On this target, one isoleucine sits at the center of the site. It is the last residue of a short helix near the N-terminus, just before a loop that carries a cysteine pair, and much of the binder gathers around it. The target is a Trm112 family protein from a Gammaproteobacteria bacterium, and the binder is an antibody Fv.

Target sequence: MDKKLLSILCCPVTHKGLSLARSSVLSSVNTAIEAGELLNRDGAVVTEKLKEALVTDDGKTLYPINDGIPVLLEGEACALDQLR

Starting design, heavy then light chain: VH: QVQLVQSGAEVKKPGSSVKVSCKASGGTSGMFVVGWVRQAPGQGLEWVGSVIPVYGTPNYARKFQGRVTITADKSSNIAYMELTSLRFEDTAVYYCARGLINMRYLGEGGYNYLFYVWGQGTTVTVSS VL: QSALTQPPSASGSPGQSVTISCTGTYNDVGKYNFVSWYQQHAGKVPKLMIFEVSERLSGVPDRFSGSKSGNTASLTVSGLQAEDEADYYCSSGDSSLNEQVFGGGTKLTVL

Modelled complex:
Amino acid sequence: MDKKLLSILCCPVTHKGLSLARSSVLSSVNTAIEAGELLNRDGAVVTEKLKEALVTDDGKTLYPINDGIPVLLEGEACALDQLR
Amino acid sequence: QVQLVQSGAEVKKPGSSVKVSCKASGGTSGMFVVGWVRQAPGQGLEWVGSVIPVYGTPNYARKFQGRVTITADKSSNIAYMELTSLRFEDTAVYYCARGLINMRYLGEGGYNYLFYVWGQGTTVTVSS
Amino acid sequence: QSALTQPPSASGSPGQSVTISCTGTYNDVGKYNFVSWYQQHAGKVPKLMIFEVSERLSGVPDRFSGSKSGNTASLTVSGLQAEDEADYYCSSGDSSLNEQVFGGGTKLTVL
Repeated sequence: MDKKLLSILCCPVTHKGLSLARSSVLSSVNTAIEAGELLNRDGAVVTEKLKEALVTDDGKTLYPINDGIPVLLEGEACALDQLR
Repeated sequence: QVQLVQSGAEVKKPGSSVKVSCKASGGTSGMFVVGWVRQAPGQGLEWVGSVIPVYGTPNYARKFQGRVTITADKSSNIAYMELTSLRFEDTAVYYCARGLINMRYLGEGGYNYLFYVWGQGTTVTVSS
Repeated sequence: QSALTQPPSASGSPGQSVTISCTGTYNDVGKYNFVSWYQQHAGKVPKLMIFEVSERLSGVPDRFSGSKSGNTASLTVSGLQAEDEADYYCSSGDSSLNEQVFGGGTKLTVL
């Protein structure tokens, strides 16, 4: 999927805009994933490192991208206040 | 990248039905649209309908309402379009396409689909 | 019949500019920036070129540009090249019908 198309997507809960997670955010998220410390909003431990993800414009919520497909499901979202 | 592979050509009699399949390579759950667009010989593109597989609710052009059923099987990455009560004017190439819905205006009823990957098309010929 | 009106044909010589119009109503063109443009070469499947009126997908040459004024969207192809010979379709969501609509298509010929 062309990344320019992300501009028409939004958070399904808050309707805030989305952008690609910067490399620093991905690194922090992946460190937490490796430590077994990242929970999604369904309460499941995230076990696979992310190559790409979306972040809400307020910087608070992350949605994974799997194989180039945005996963815009509330239960799969991760609150970024979990990061150190 | 995603590739869409459709079922083979069909020759049908008036009054019968056709069911066209569209299988996506790769991908799993997520927010994407499967659209069906047809093109009669020598004519332009015509939207038939769309479905978002994770929500399951299709949207159909009024012209086809009552004759078309669009479904998606989440577990197999296959979508289907079934068109019933076939007429001679239903002769066309039927494309499936993967796309996105513009989410920013859904709350006020603003629907807009963008189709960024297309299947090879399925020729349906309605002939006596 | 199509809900969006396009000229059936357009032509230009290599290096010239050609503009293709797409006229609709407030509910499909004017209200939102929903118009997209698809290119279809003879015997090929359609390809999305421009979305949100003016946004080019990656890999689309910048000689393709889109704009809108009122209820009319336009696709301009500048620096016309032989490979631009194709059919071009505008498309948009109709907010009154909750349907996706296509224009009737424009056959662009490079002379």

Every structure here is modelled, and every verdict on binding is a computer's prediction; nothing has been measured.

Binder residues carry the prefix H: or L: and are numbered sequentially along each chain; residues without a prefix belong to the target. The central isoleucine is I8. In the starting model, H:L100, H:N102, H:R104 and H:L114 from CDR-H3 lie against it, as do L:F51 and L:E52. H:M103 pairs with it backbone to backbone and reaches L9, C10 and P12. On a second face, the loop from N66 to L73, H:M31 pairs with the backbone of P70 and H:F32 covers I69. At the edge, L:R56 and L:S58 hold K4 and D2 by hydrogen bonds from their backbones.

Each candidate below is compared with the parent, meaning the best design so far. A candidate becomes the parent only if it is predicted to bind better.

## Candidate 1: H:S29Y + H:F32Y

Both replacements are in CDR-H1. H:S29 only grazes I69, V71 and L73, while H:F32 sits against I69. Predicted binding is stronger, and this candidate becomes the parent. H:Y29 now rests firmly on L73, and H:Y32 keeps its place on I69. A likely reason is size: tyrosine offers a broad aromatic face where serine had almost nothing. The two changes came together, so the gain cannot be divided between them.

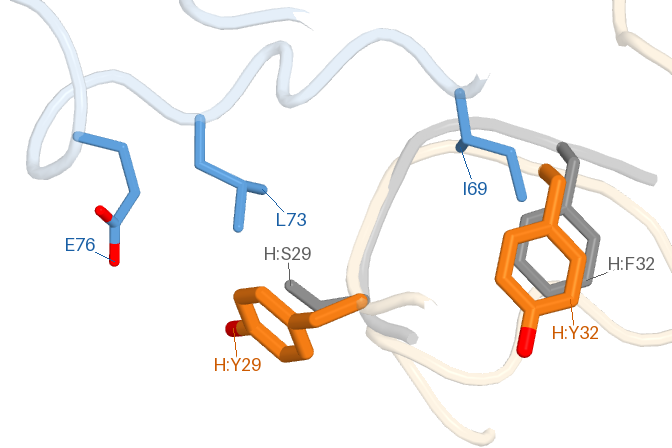
H:S29Y + H:F32Y beside the target's I69, L73 and E76, with old side chains in gray, new ones in orange and target residues in blue. Dashes in these pictures mark polar contacts in a single prediction; the description keeps to bonds found in a majority of the models.

## Candidate 2: H:Y55R

H:Y55, in CDR-H2, makes slight contact with L73. The replacement swaps this aromatic for a long, positively charged side chain. The calculation favors it, and H:R55 is carried forward. The arginine itself settles on no target residue, but nearby H:Y29 gains a hydrogen bond to E76. Perhaps a charged side chain is simply more at ease than an aromatic one where there is so little target to cover; the contacts alone do not settle it.

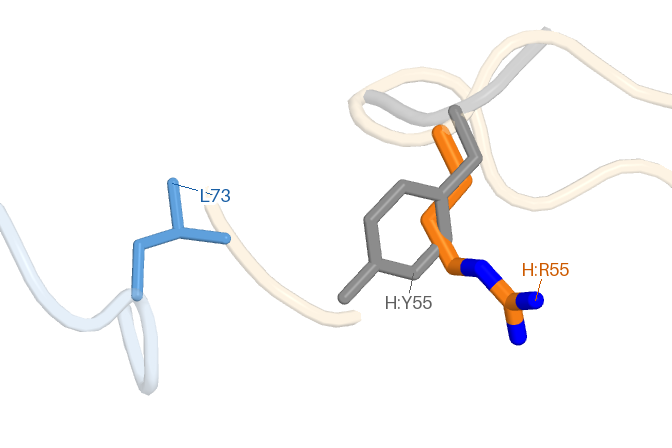
H:Y55R near the target's L73.

## Candidate 3: H:L100V

H:L100, in CDR-H3, lies against M1, L5 and I8. Valine is also greasy but one carbon shorter. Predicted binding is essentially unchanged, so the parent stays. H:V100 gives up M1, touches L9 instead, and keeps L5 and I8. The even result probably reflects the similar character of the two side chains, both able to cover the same hydrophobic patch.

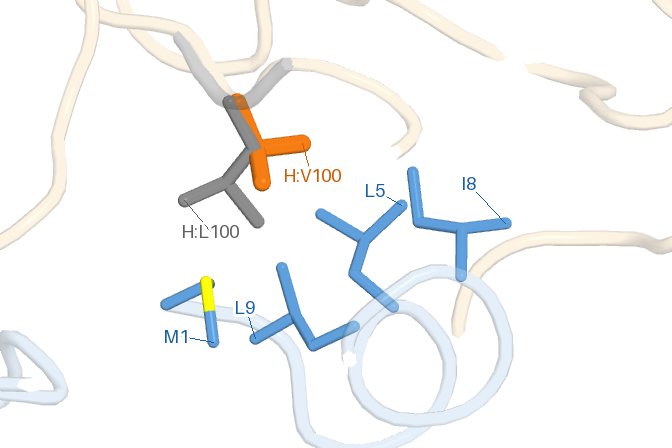
H:L100V against the target's M1, L5, I8 and L9.

## Candidate 4: H:R104K + L:L57F

In the parent, H:R104 lies along I8 and L:L57, in CDR-L2, covers D2. One replacement exchanges positive side chains; the other turns a leucine into an aromatic. The pair is favored by the calculation and becomes the parent. H:K104 still covers I8, whereas L:F57 merely brushes D2 and L5. Elsewhere H:L100 trades M1 for P70, and L:S58 loses one hydrogen bond to D2 but keeps the one from its backbone. Lysine preserves arginine's charge, which may be why position 104 accepts it. Which replacement brings the gain is unknown.

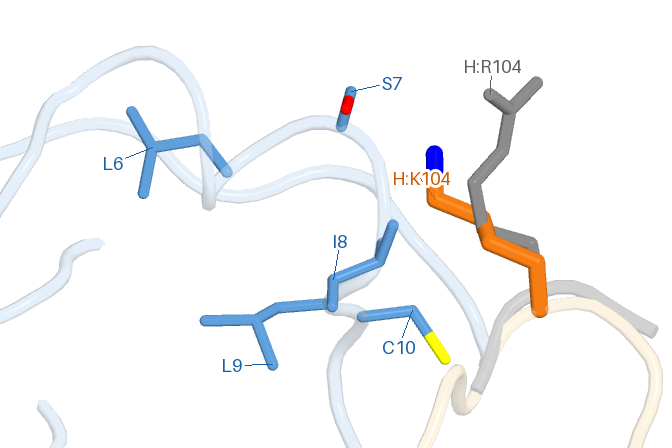
H:R104K beside the target's L6, S7, I8, L9 and C10.

## Candidate 5: H:K104Y + L:R56E

H:K104 rests on I8. L:R56 hydrogen-bonds to K4 through its backbone, though its positive charge sits close to that of K4. The replacements put an aromatic at the first position and a negative charge at the second. Predicted binding is much weaker, and the parent stays. The model places neither new residue reliably, so there are no contacts to compare. Both positions lose a positive charge, which may matter, but the pair cannot be separated. An acid opposite K4 looks sensible on paper, yet it brings no visible rescue here.

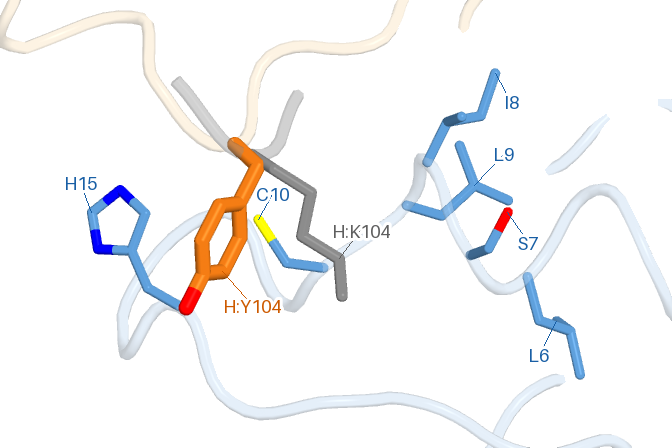
H:K104Y laid onto the parent's pose, near the target's L6, S7, I8, L9, C10 and H15.

## Candidate 6: H:T28S + L:F57L

H:T28 touches I69 lightly, and L:F57 does the same to D2 and L5. Serine trims the first; leucine returns the second to its starting identity. Predicted binding is weaker, so the parent stays. H:S28 still skims I69. L:L57 again covers D2, and L:S58 recovers its second hydrogen bond there. H:L100 swaps P70 for M1, and H:M31 loses L73. The light chain's added contacts do not explain the drop; the losses on the heavy chain fit it better, though their cause is unclear.

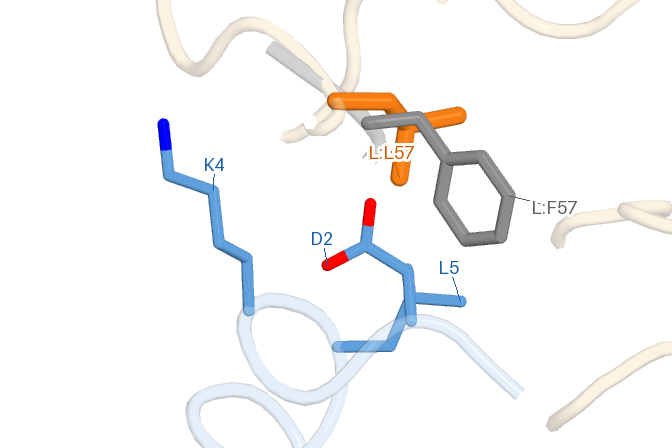
L:F57L near the target's D2, K4 and L5.

## Candidate 7: H:G107P + L:F57L

H:G107 lies in CDR-H3, away from any lasting contact with the target, and L:F57 has its light touch on D2 and L5. The replacements are proline and, once more, leucine. The combination is disfavored by the calculation, and the parent stays. H:P107 also stays clear of the target, while L:L57 and L:S58 regain D2. The losses are H:G27's backbone hydrogen bond to D67, H:V54's contact with L73 and H:L100's with P70. Proline stiffens a backbone that glycine leaves flexible, which may disturb the loop, but the leucine could also contribute.

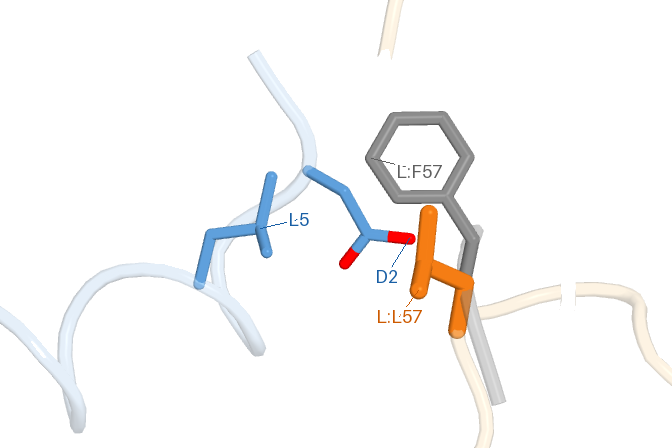
L:F57L near the target's D2 and L5.

## Candidate 8: H:L100V + L:F57L

H:L100 now covers L5, I8 and P70, and L:F57 still has only faint contact with D2 and L5. Valine and leucine replace them. Predicted binding is much weaker; the parent is kept. H:V100 reaches M1, L5 and I8 but not P70, and L:L57 and L:S58 again engage D2. H:G27 loses D67 and H:M31 loses L73. Valine's shorter side chain may no longer bridge to P70. The same valine made no difference in an earlier parent, so its effect seems to depend on the residues around it.

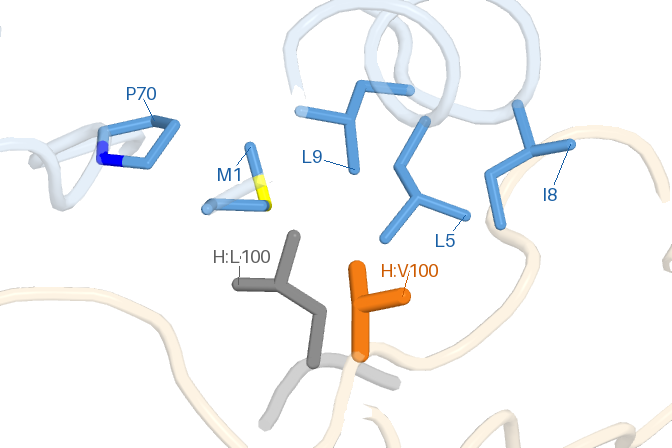
H:L100V beside the target's M1, L5, I8, L9 and P70.

## Candidate 9: L:R56L

This replacement stands alone. L:R56 holds K4 through its backbone while its side chain brings like charge close to that lysine. Leucine removes the charge. Predicted binding is weaker, and the parent stays. The backbone hydrogen bond survives and the apparent repulsion is gone, so the listed contacts do not explain the loss. One possibility is that a greasy side chain suits this polar edge poorly.

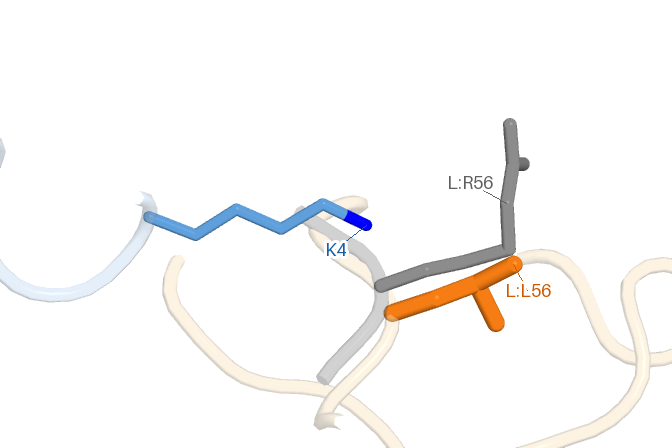
L:R56L near the target's K4.

## Candidate 10: H:Y32F + H:I101A

H:Y32 covers I69, and H:I101, in CDR-H3, has marginal contact with I8 and L9. Phenylalanine removes a hydroxyl; alanine removes most of a side chain. The calculation strongly disfavors the pair, and the parent stays. H:F32 still rests on I69, and H:A101 retains only a faint touch on I8. Lost bulk at 101 is a plausible factor, but the missing hydroxyl at 32 cannot be excluded.

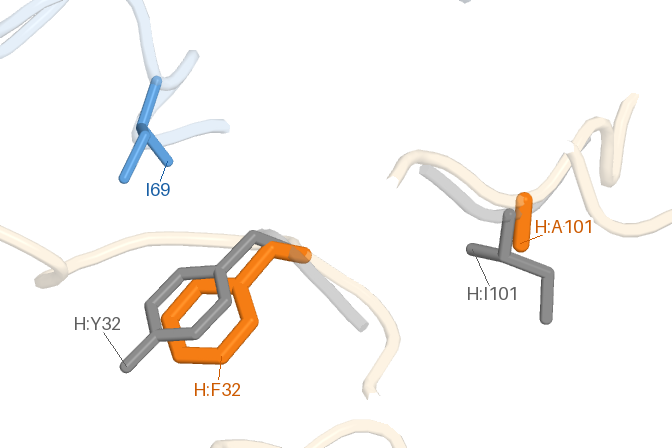
H:Y32F + H:I101A with the target's I69.

## Candidate 11: H:L100Y + H:L114M

H:L100 lies against L5, I8 and P70; H:L114 has a looser hold on L5 and I8. The replacements are a larger, partly polar aromatic and a flexible methionine. Predicted binding is much weaker, so the parent stays. Neither new side chain has a dependable position in the model. Tyrosine's bulk and hydroxyl may fit badly where leucine met a greasy surface, though methionine's share is unknown.

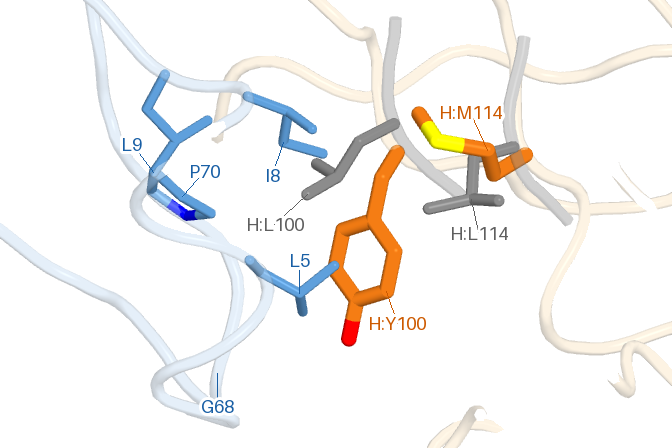
H:L100Y + H:L114M near the target's L5, I8, L9, G68 and P70.

## Candidate 12: H:Y29S + H:G30L

H:Y29 covers V71, L73 and E76 and hydrogen-bonds to E76. Its neighbor H:G30 passes close to I69, P70 and V71 with little real contact. Serine shrinks the first, and leucine enlarges the second. Predicted binding falls sharply, and the parent stays. The new pose is too uncertain to read. Serine cannot replace the area of a tyrosine, which probably hurts, but leucine's added bulk may do so too.

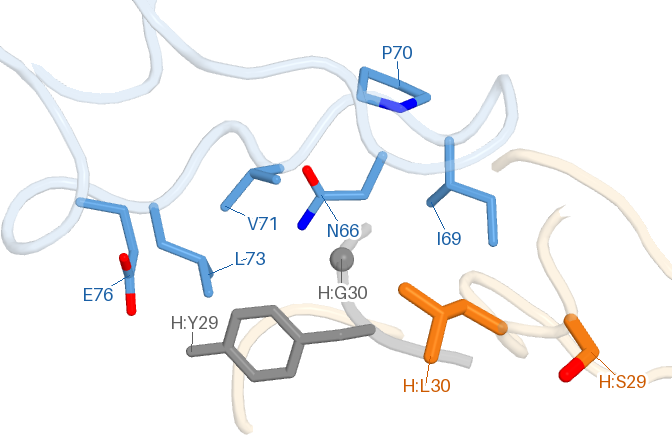
H:Y29S + H:G30L laid onto the parent's pose, near the target's N66, I69, P70, V71, L73 and E76.

## Candidate 13: H:V54T + L:F57S

H:V54, in CDR-H2, sits on L73, and L:F57 remains loosely placed by D2 and L5. Threonine and serine make both positions more polar. The calculation disfavors this candidate by a large margin, leaving the parent in place. Neither residue can be located with confidence. Threonine nearly matches valine in size, so polarity against a leucine is a reasonable suspect there, while serine also gives up an entire ring.

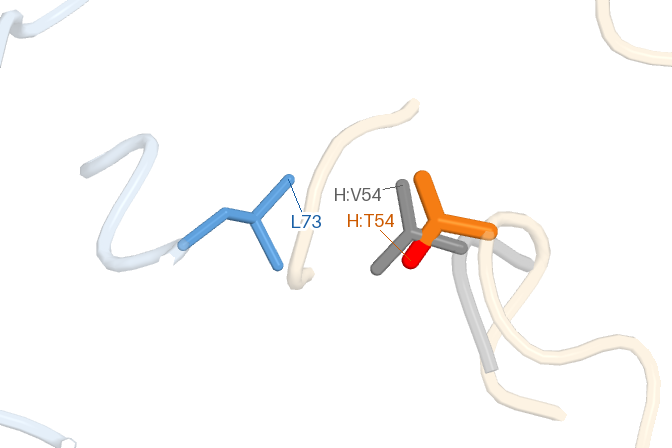
H:V54T laid onto the parent's pose, near the target's L73.

## Candidate 14: H:Y29L + H:N102L

H:Y29 has its contacts with V71, L73 and E76, including the hydrogen bond, and H:N102 lies against I8. Leucine replaces both. Predicted binding is much weaker, and the parent stays. Again the model gives no trustworthy placement for either. Leucine is greasy enough for V71 and L73 but cannot hydrogen-bond to E76 through its side chain, which may count against it; the change at 102 is an equally open explanation.

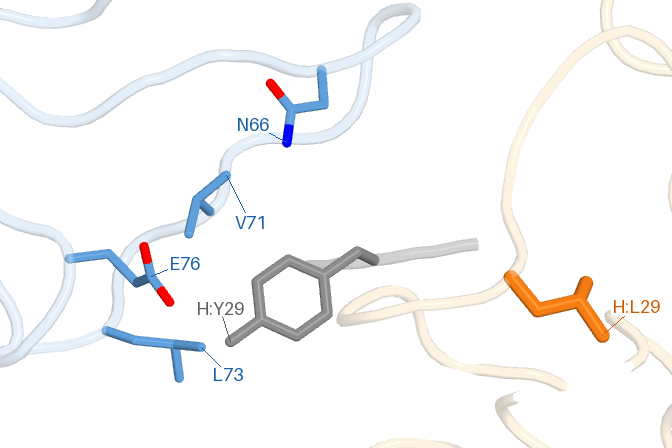
H:Y29L laid onto the parent's pose, near the target's N66, V71, L73 and E76.

## Candidate 15: H:K104W + L:F51W

H:K104 covers I8, and L:F51, a framework residue, covers K4 and L5. Both become tryptophan. Predicted binding drops by a wide margin, so the parent stays. The positions of the new rings are unresolved. Two much bulkier side chains may be hard to fit around the same short helix, and lysine's charge is lost as well.

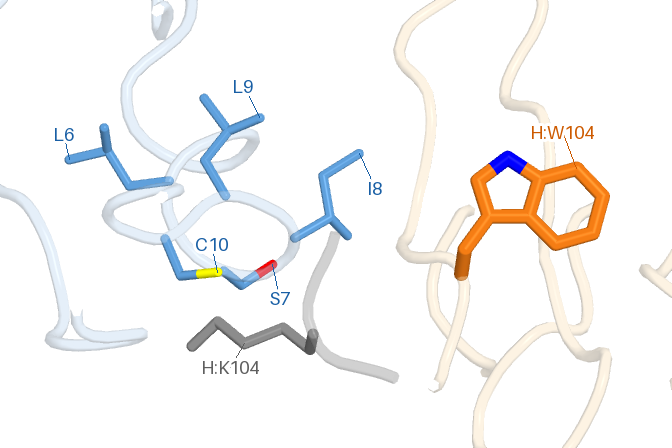
H:K104W laid onto the parent's pose, near the target's L6, S7, I8, L9 and C10.

## Candidate 16: H:Y29S + H:L100F

This candidate changes both faces of the site: H:Y29 on V71, L73 and E76, and H:L100 on L5, I8 and P70. Serine and phenylalanine take their places. The result is much weaker predicted binding, and the parent stays. No contacts can be assigned securely to either newcomer. Loss of tyrosine's area and hydrogen bond is a likely contributor, with phenylalanine's part unresolved.

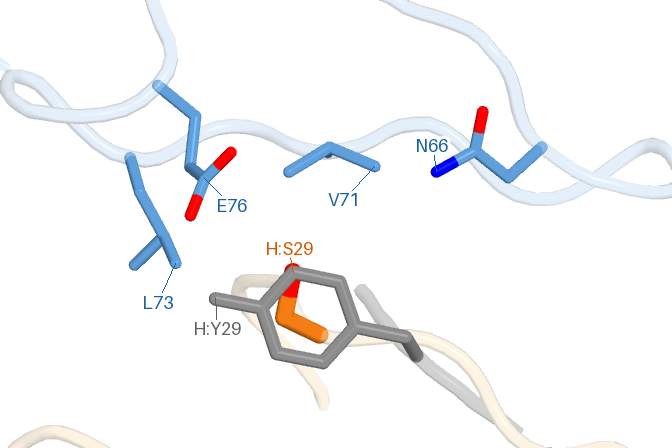
H:Y29S near the target's N66, V71, L73 and E76.

## Candidate 17: H:L100F + L:E52T

H:L100 again starts on L5, I8 and P70, while L:E52 lies against I8. Phenylalanine and threonine replace them. The calculation strongly disfavors the pair, and the parent stays. Here the contacts can be read: H:F100 keeps only L5, L:T52 just reaches I8, and H:Y116 loses L5. The larger ring seems to fit less well than leucine, and threonine is shorter than glutamate, so both may weaken the cover over I8.

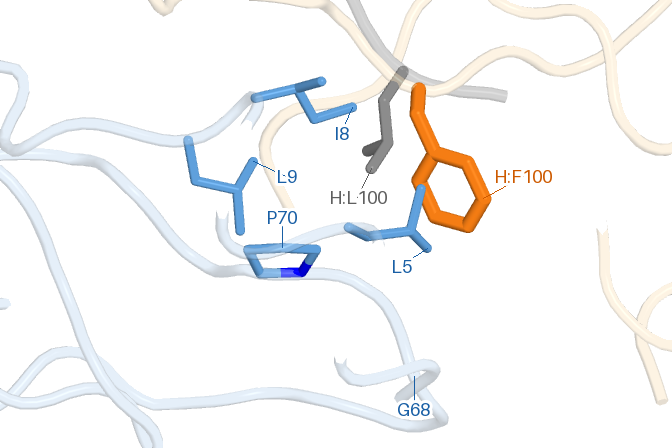
H:L100F near the target's L5, I8, L9, G68 and P70.

## The best design

The overall best is candidate 4, which carries H:S29Y, H:F32Y, H:Y55R, H:R104K and L:L57F. Its predicted binding is much stronger than the starting design's, with moderate confidence in the modelled interface.

Best design, heavy then light chain: VH: QVQLVQSGAEVKKPGSSVKVSCKASGGTYGMYVVGWVRQAPGQGLEWVGSVIPVRGTPNYARKFQGRVTITADKSSNIAYMELTSLRFEDTAVYYCARGLINMKYLGEGGYNYLFYVWGQGTTVTVSS VL: QSALTQPPSASGSPGQSVTISCTGTYNDVGKYNFVSWYQQHAGKVPKLMIFEVSERFSGVPDRFSGSKSGNTASLTVSGLQAEDEADYYCSSGDSSLNEQVFGGGTKLTVL

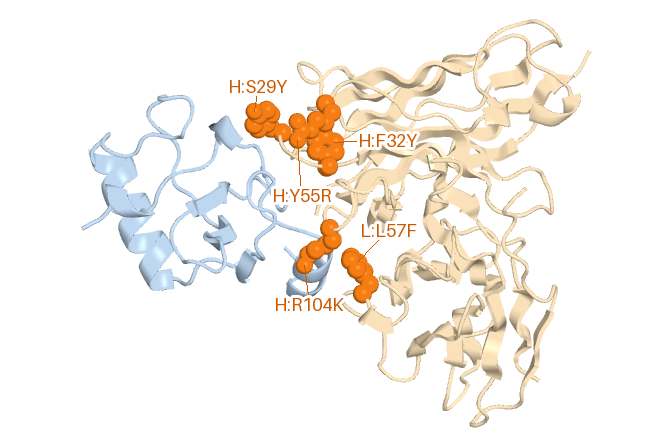
The whole final complex, with the target in pale blue, the binder in pale orange and the side chains that differ from the start as orange spheres.

## What this target wants from a binder

The predictions favor a binder that covers two greasy patches and respects the charged residues at their edges. Around L5 and I8, H:100 calls for a mid-sized aliphatic side chain. Leucine is the safest choice; valine was neutral once and part of a much weaker pair later, and the aromatics appeared only in pairs that fared badly. H:104 appears to want a long, positive side chain, with lysine in the best design and tyrosine and tryptophan both in poor pairs. H:M103, never varied, anchors I8 through its backbone and is best left alone.

On the loop from I69 to L73, H:29 favors tyrosine, which can cover V71 and L73 and hydrogen-bond to E76. Serine and leucine there always came with a second change, but every such pair was much weaker. Tyrosine at H:32 and valine at H:54 are sensible to keep, on thinner evidence. Arginine at H:55 has clearer support, since it was tested alone.

On the light chain, the predictions favor arginine at L:56, despite its closeness to K4, and phenylalanine at L:57. Leucine at 57 makes more contact with D2, yet every candidate that restored it was weaker, always alongside another change. More contacts, then, do not guarantee a better prediction.

What to avoid is small or polar side chains over the greasy loop, oversized rings around I8, and paired changes at anchor positions, which leave the cause of a loss unknown.